User: The target is pyridoxamine 5'-phosphate oxidase from Actinomycetes.

Target sequence: MRAGGELMVSGSESAGDFVDENRRRLSREESVALLSRPLVGVFSSLSEAGWIHSVPVHFLYVDDEIRVLVGADAVKTRNVARTGQATLCVEVTEGPVRSFVSVSGSVAVRRPPLMEDLVALDQRYSRTDFASGWDDAAFAAAAMLSLRPQRWIA

Starting minibinder sequence: SEALDAIVDFGLYFIKNPDEDHRAPFRRVLALMTEDQQRIARAWMGMADAKPETVTENDVLYIKLYLSD

Here is the predicted structure of the unmutated complex.
Amino acid sequence: MRAGGELMVSGSESAGDFVDENRRRLSREESVALLSRPLVGVFSSLSEAGWIHSVPVHFLYVDDEIRVLVGADAVKTRNVARTGQATLCVEVTEGPVRSFVSVSGSVAVRRPPLMEDLVALDQRYSRTDFASGWDDAAFAAAAMLSLRPQRWIA
Amino acid sequence: SEALDAIVDFGLYFIKNPDEDHRAPFRRVLALMTEDQQRIARAWMGMADAKPETVTENDVLYIKLYLSD
Repeated sequence: MRAGGELMVSGSESAGDFVDENRRRLSREESVALLSRPLVGVFSSLSEAGWIHSVPVHFLYVDDEIRVLVGADAVKTRNVARTGQATLCVEVTEGPVRSFVSVSGSVAVRRPPLMEDLVALDQRYSRTDFASGWDDAAFAAAAMLSLRPQRWIA
Repeated sequence: SEALDAIVDFGLYFIKNPDEDHRAPFRRVLALMTEDQQRIARAWMGMADAKPETVTENDVLYIKLYLSD
């Protein structure tokens, strides 16, 4: 006999659907709070060959946008420069509870990155003063991807 | 990638041995990188050299993520 809710029983009868009883759906307010925590996100963009390119990133959530510091010639940078779109998915598991938010939207490539954003990343992720080591050549080799949220899944 | 593995291995060794001369090993890591990656790695190394005993695994994770494609 199966415990209730396992396969459940989420109200879906589809064999392809799985309901995780320990997954919590987040409100918009809770989703924003999750983005304010120093978590790793999976940044996804569409590659030139048509595959989904997904890599882990650190990020900021500030002024209602997601900011990701990247190499100016990284694959994810070239992908978003071409498509103008990306998705960031952030998941957390706290004891038995699992939560996520996936945010998609338009992405602007800004060069060079702002020093204040580098400092903010250092503070957010408890990094030793990495920002102070940057010179003009490092700034020229970098970009900031600014994703404006348009679609939220949580 | 070979470059990302190399910079991670370098950074973890640096943390455990901050007083050693790391110039030659770092040059070997740079040899695996594109010019743009090298600029970023040098910025990281500049931070590490300035305050070697403050460098942590979070700093190594950061450079790995930052250099990821």

All structures and outcomes here are computed predictions, untested by experiment.

In the first round, does the binder swap M47Y improve binding, or is it a liability?

Model: It's a predicted liability. Met47, in binder helix 3, rests against the target's Thr128 and Phe130, and with tyrosine there is no reliable model of the complex. A rigid ring may not fit where flexible methionine does. The starting design stays.

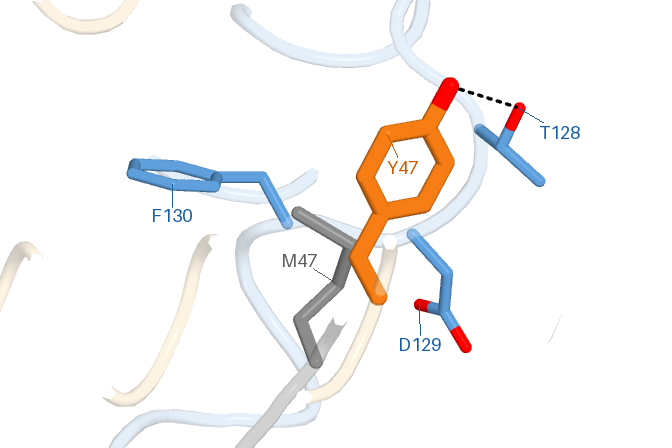
M47Y beside target Thr128, Asp129 and Phe130, with the old side chain gray, the new one orange and target residues blue. Only one of the repeated predictions is pictured each time, with dashes for its possible hydrogen bonds; some don't hold up in repeat predictions, and the text doesn't count them.

User: True or false: compared with the starting design, G46K changes binding very little.

Model: False; predicted binding improves greatly. Gly46 in binder helix 3 has no consistent partner, whereas lysine lies against target Gly133. Binder Tyr62 loses its contact with target Leu69, and binder Tyr66 with target Trp134. The added contact may outweigh those losses, and replacing glycine may also steady the helix. G46K is carried forward.

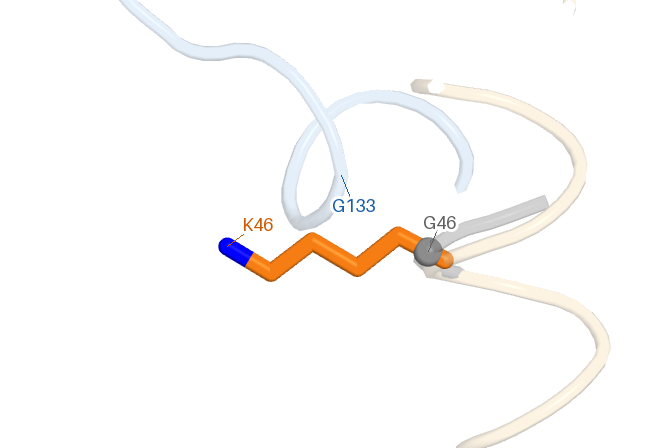
G46K beside target Gly133.

User: Does D69L compromise recognition of the target?

Model: Yes, predicted recognition is severely compromised. Asp69, the binder's last residue, forms backbone-to-backbone hydrogen bonds with target Val75 and Lys76 and leans on Val75. With leucine, the binder's placement becomes uncertain. An acidic side chain may suit this spot at the start of a target helix, so Asp69 stays.

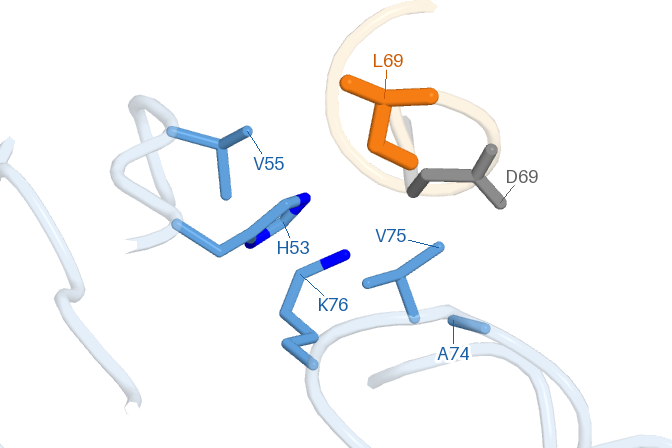
D69L with target His53, Val55, Ala74, Val75 and Lys76.

User: Does L61F help binding, or hurt it?

Model: Neither; it's predicted to be neutral. Leu61 in binder helix 4 only grazes target His58, and phenylalanine finds no lasting contact, so the larger side chain seems to add nothing. The swap is not kept.

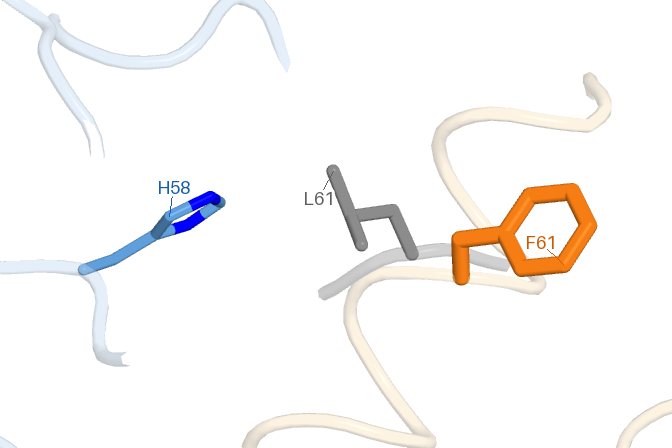
L61F beside target His58.

User: True or false: against the best design so far, W44I makes little difference.

Model: False; predicted binding deteriorates sharply. Trp44 in binder helix 3 sits against target Phe130, and the isoleucine variant cannot be placed with confidence. A smaller, branched side chain probably cannot replace the broad aromatic surface. Trp44 stays.

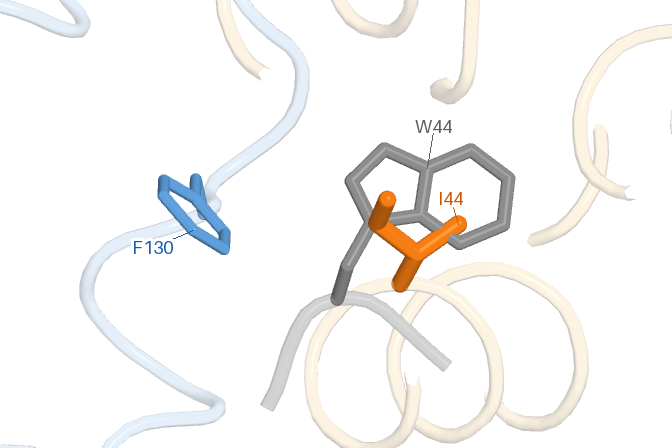
W44I laid onto the earlier design's pose, beside target Phe130.

User: Does I40T compromise recognition?

Model: Yes, modelled recognition suffers badly. Ile40 in binder helix 3 nestles against target Trp134 and Ala138, while threonine merely brushes target Phe130. Binder Tyr66 regains its contact with target Trp134, but that apparently cannot offset a smaller, more polar residue on a hydrophobic patch. The swap is dropped.

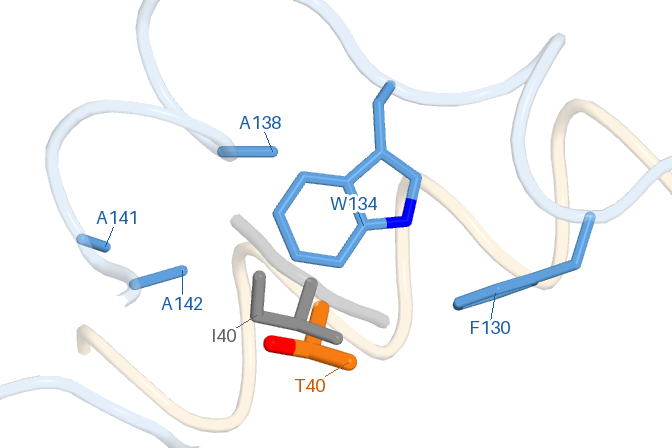
I40T with target Phe130, Trp134, Ala138, Ala141 and Ala142.

User: Is D69Q an improvement or a liability?

Model: It's a large predicted liability. Glutamine keeps the binder's backbone hydrogen bonds to target Val75 and Lys76 and still touches Val75, so the contacts don't explain the drop. Both glutamine and leucine remove a negative charge, which suggests that charge matters near target Lys76. Asp69 is retained.

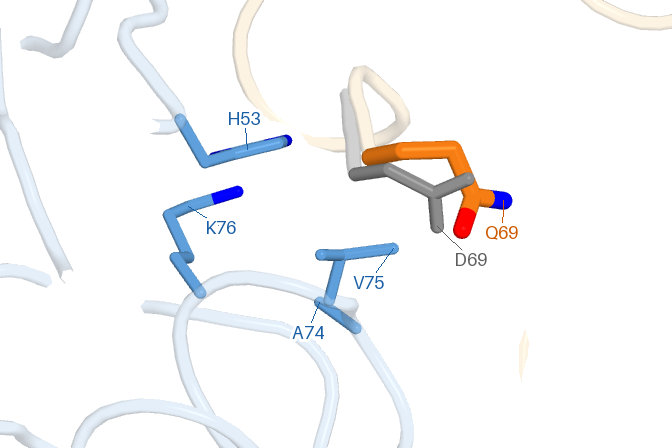
D69Q with target His53, Ala74, Val75 and Lys76.

User: True or false: I40N leaves binding close to that of the best design so far.

Model: False; binding is expected to be far weaker. Where binder Ile40 meets target Trp134 and Ala138, asparagine yields no dependable bound arrangement. Together with the threonine result, this points to a need for a nonpolar side chain. Ile40 stays.

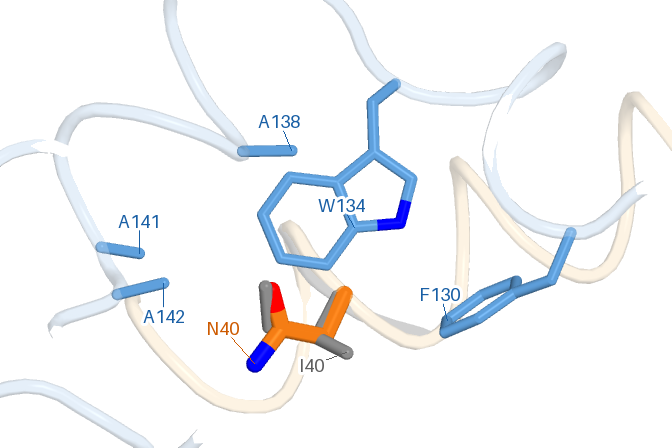
I40N laid onto the earlier design's pose, with target Phe130, Trp134, Ala138, Ala141 and Ala142.

User: Does Y66L compromise recognition of the target?

Model: No, predicted recognition improves greatly. Tyr66 in binder helix 4 touches target Leu69 and Phe130 and hydrogen-bonds to Arg127. Leucine gives up that bond and settles against target Leu69, Val70 and Trp134. Elsewhere, binder Ile40 picks up target Ala141, and binder Lys51 loses its salt bridge to target Asp129. A compact nonpolar side chain seems to fit this hydrophobic surface better. Y66L joins G46K in the best design so far.

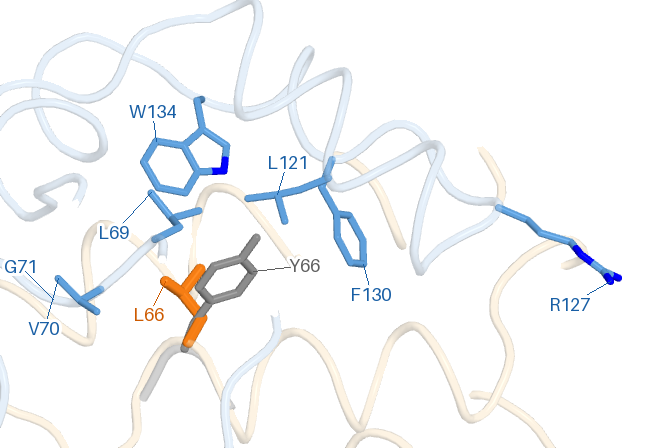
Y66L among target residues including Leu69, Val70, Arg127, Phe130 and Trp134.

User: Does R23K improve binding, or is it a liability?

Model: Neither; the prediction is neutral. Position 23 lies in binder helix 2, where neither arginine nor lysine steadily engages the target, and the charge is unchanged. Arg23 remains.

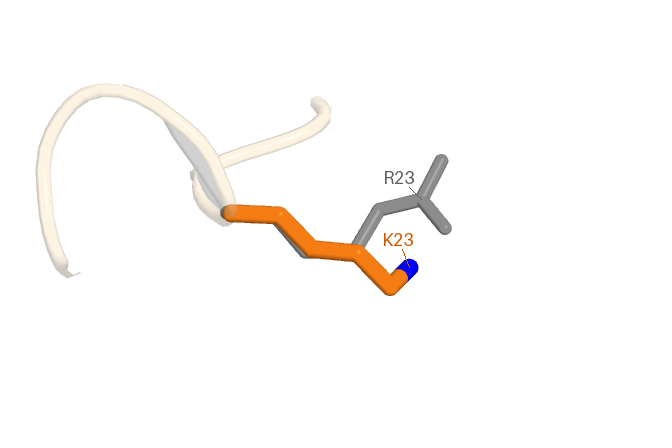
R23K, with no target residue close enough to be drawn.

User: True or false: compared with the best design so far, I40F changes binding very little.

Model: True, as modelled. Binder Ile40 now contacts target Trp134 and Ala141, and phenylalanine extends this to Gly71, Ala138 and Ala142. Binder Ala43 gains target Gly133, and binder Lys51 gains target Thr128 and the salt bridge to Asp129, while binder Arg39 loses target Ala141. The site appears to accept a larger hydrophobic residue without rewarding the extra contacts, so Ile40 stays.

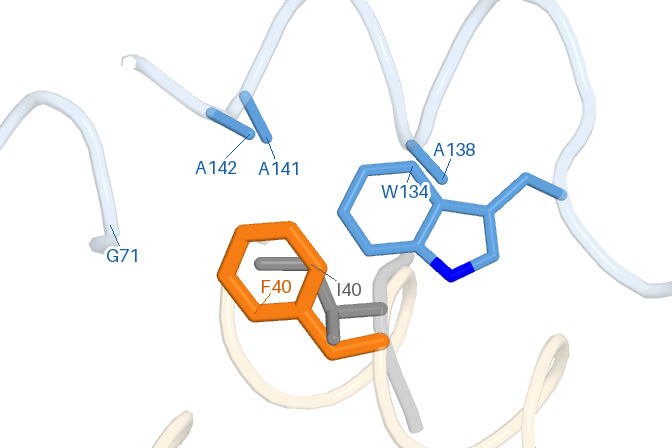
I40F with target Gly71, Trp134, Ala138, Ala141 and Ala142.

User: Does D59H impair recognition?

Model: No, predicted recognition is essentially unaffected. Asp59 in binder helix 4 hydrogen-bonds to target Ser126 and Thr128. Histidine touches both without those bonds, and the salt bridge from binder Lys51 to target Asp129 returns. The gains and losses may cancel. The swap is not adopted.

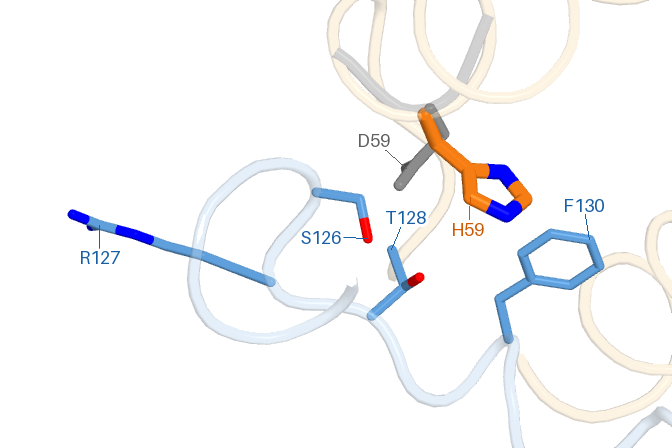
D59H with target Ser126, Arg127, Thr128 and Phe130.

User: Is K46L a gain for binding, or a liability?

Model: Neither; computed binding is about the same. Binder Lys46 lies against target Gly133, which leucine only skims. Lysine's charge therefore seems unnecessary for the earlier gain over glycine. Lys46 is kept.

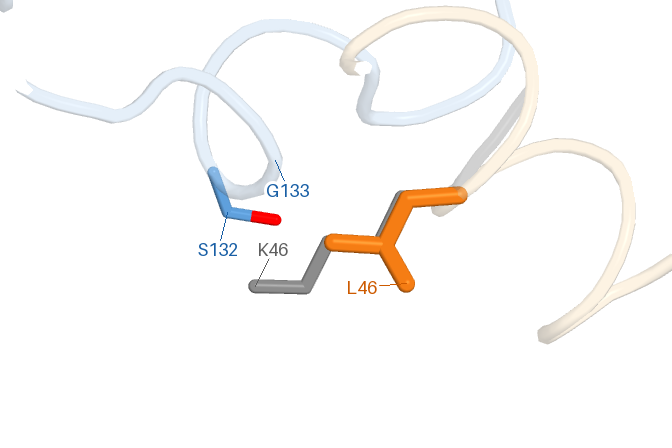
K46L beside target Ser132 and Gly133.

User: True or false: A43Y hardly alters binding relative to the best design so far.

Model: False; predicted binding deteriorates. Ala43 in binder helix 3 sits against target Trp134. Tyrosine touches target Phe130, Gly133, Trp134 and Ala138, hydrogen-bonding to Trp134 and the Phe130 backbone. Binder Lys46 trades its packing against target Gly133 for a hydrogen bond to that backbone and a salt bridge to target Asp135, and binder Met47 loses target Asp129. Despite the added contacts, the bulky ring may disturb a close fit. Ala43 stays.

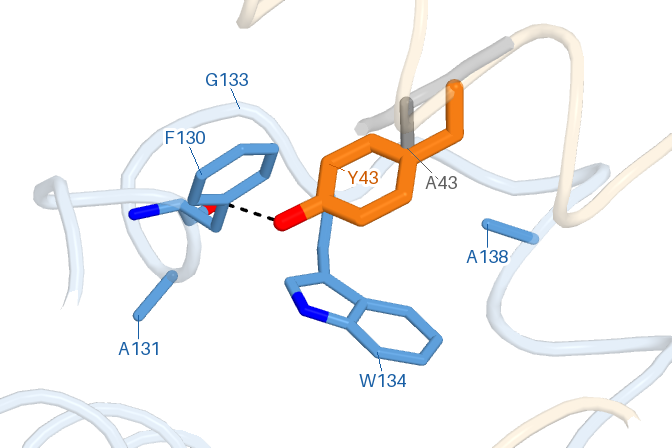
A43Y with target Phe130, Ala131, Gly133, Trp134 and Ala138.

User: Does K46Y compromise recognition?

Model: No, recognition is expected to stay about level. Tyrosine rests on target Gly133 as lysine does, and binder Tyr62 gains a hydrogen bond to target Trp134. Lysine, leucine and tyrosine fare alike, so replacing glycine may matter more than which of them replaces it. Lys46 remains.

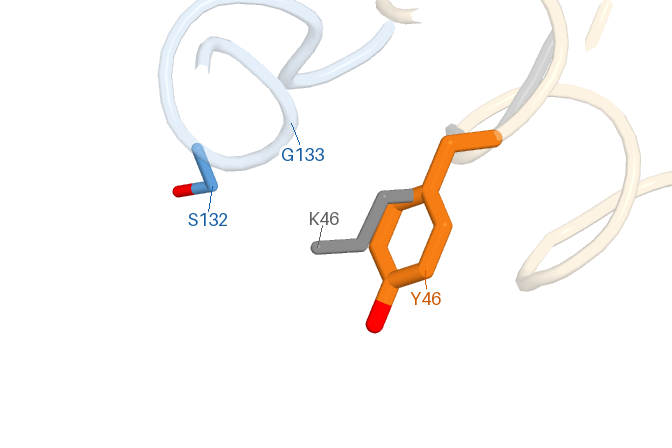
K46Y beside target Ser132 and Gly133.

User: Does Y62G improve binding, or is it a liability?

Model: It improves predicted binding. Tyr62 in binder helix 4 leans on target Phe130, while glycine has only glancing contact with target His58 and Arg127. Binder Ala43 now reaches target Gly133, and binder Lys51 touches target Thr128 and recovers its salt bridge with Asp129. Removing the ring may let neighboring residues seat better, outweighing glycine's usual cost in a helix. Y62G is carried forward.

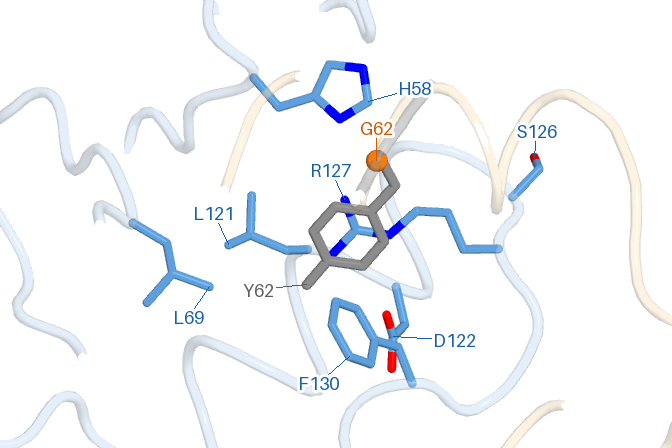
Y62G among target residues including His58, Leu69, Arg127 and Phe130.

User: True or false: compared with the best design so far, T56Y changes binding very little.

Model: True, by prediction. Thr56, in a binder loop, scarcely reaches target Ser126. Tyrosine lies against it and hydrogen-bonds to its backbone, and binder Asn58 gains a hydrogen bond to the backbone of target Tyr125. These bonds may do little more than replace bonds to water. Thr56 stays.

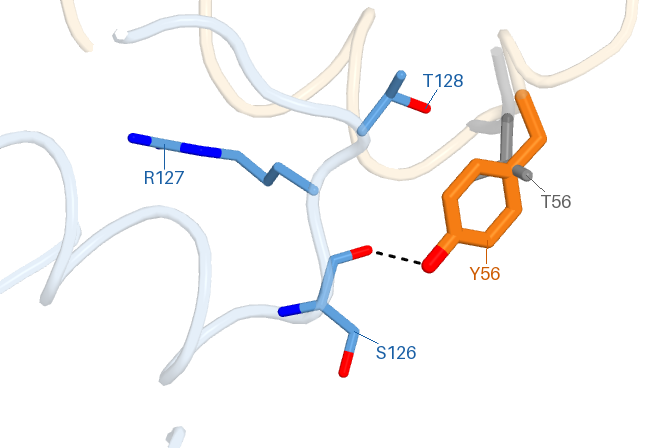
T56Y with target Ser126, Arg127 and Thr128.

User: Which design ranks best overall?

Model: The one carrying G46K + Y62G + Y66L, which is predicted to bind far better than the start and has a confidently modelled interface.

Its sequence: SEALDAIVDFGLYFIKNPDEDHRAPFRRVLALMTEDQQRIARAWMKMADAKPETVTENDVLGIKLLLSD

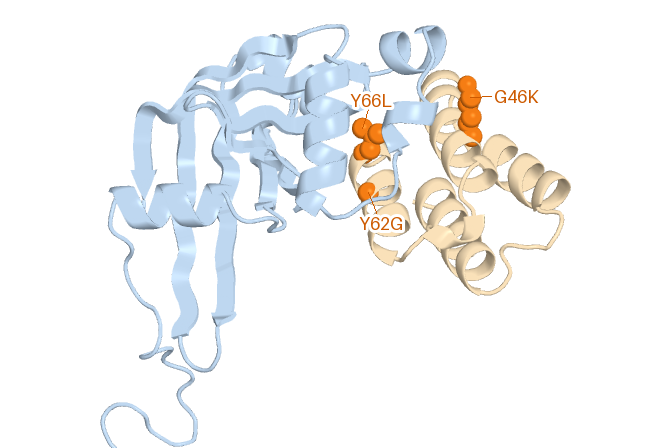
The whole final complex, with the target pale blue, the binder pale orange and the side chains that differ from the start as orange spheres.

User: What does this target want from a binder?

Model: The predictions favor closely fitting nonpolar side chains around target Phe130 and Trp134. In binder helix 3, that means isoleucine or phenylalanine at 40, a small alanine at 43, tryptophan at 44 and flexible methionine at 47. At 46, lysine outperforms glycine, and leucine or tyrosine serves about as well as lysine. In helix 4, leucine at 66 and glycine at 62 are each favored over tyrosine, while binder Leu65, never varied, covers target Pro56, Val57 and His58.

Polar contacts border this patch. Binder Lys51, Thr54, Asn58 and Asp59 engage the target loop from Ser126 to Asp129, though position 59 also tolerates histidine. At the binder's end, the predictions strongly favor keeping Asp69 beside target Val75 and Lys76.

They disfavor small polar residues at binder position 40, tyrosine at 43 or 47, isoleucine at 44, and uncharged leucine or glutamine at 69. Added contacts alone are a poor guide, since several larger side chains touch more of the target without improving predicted binding.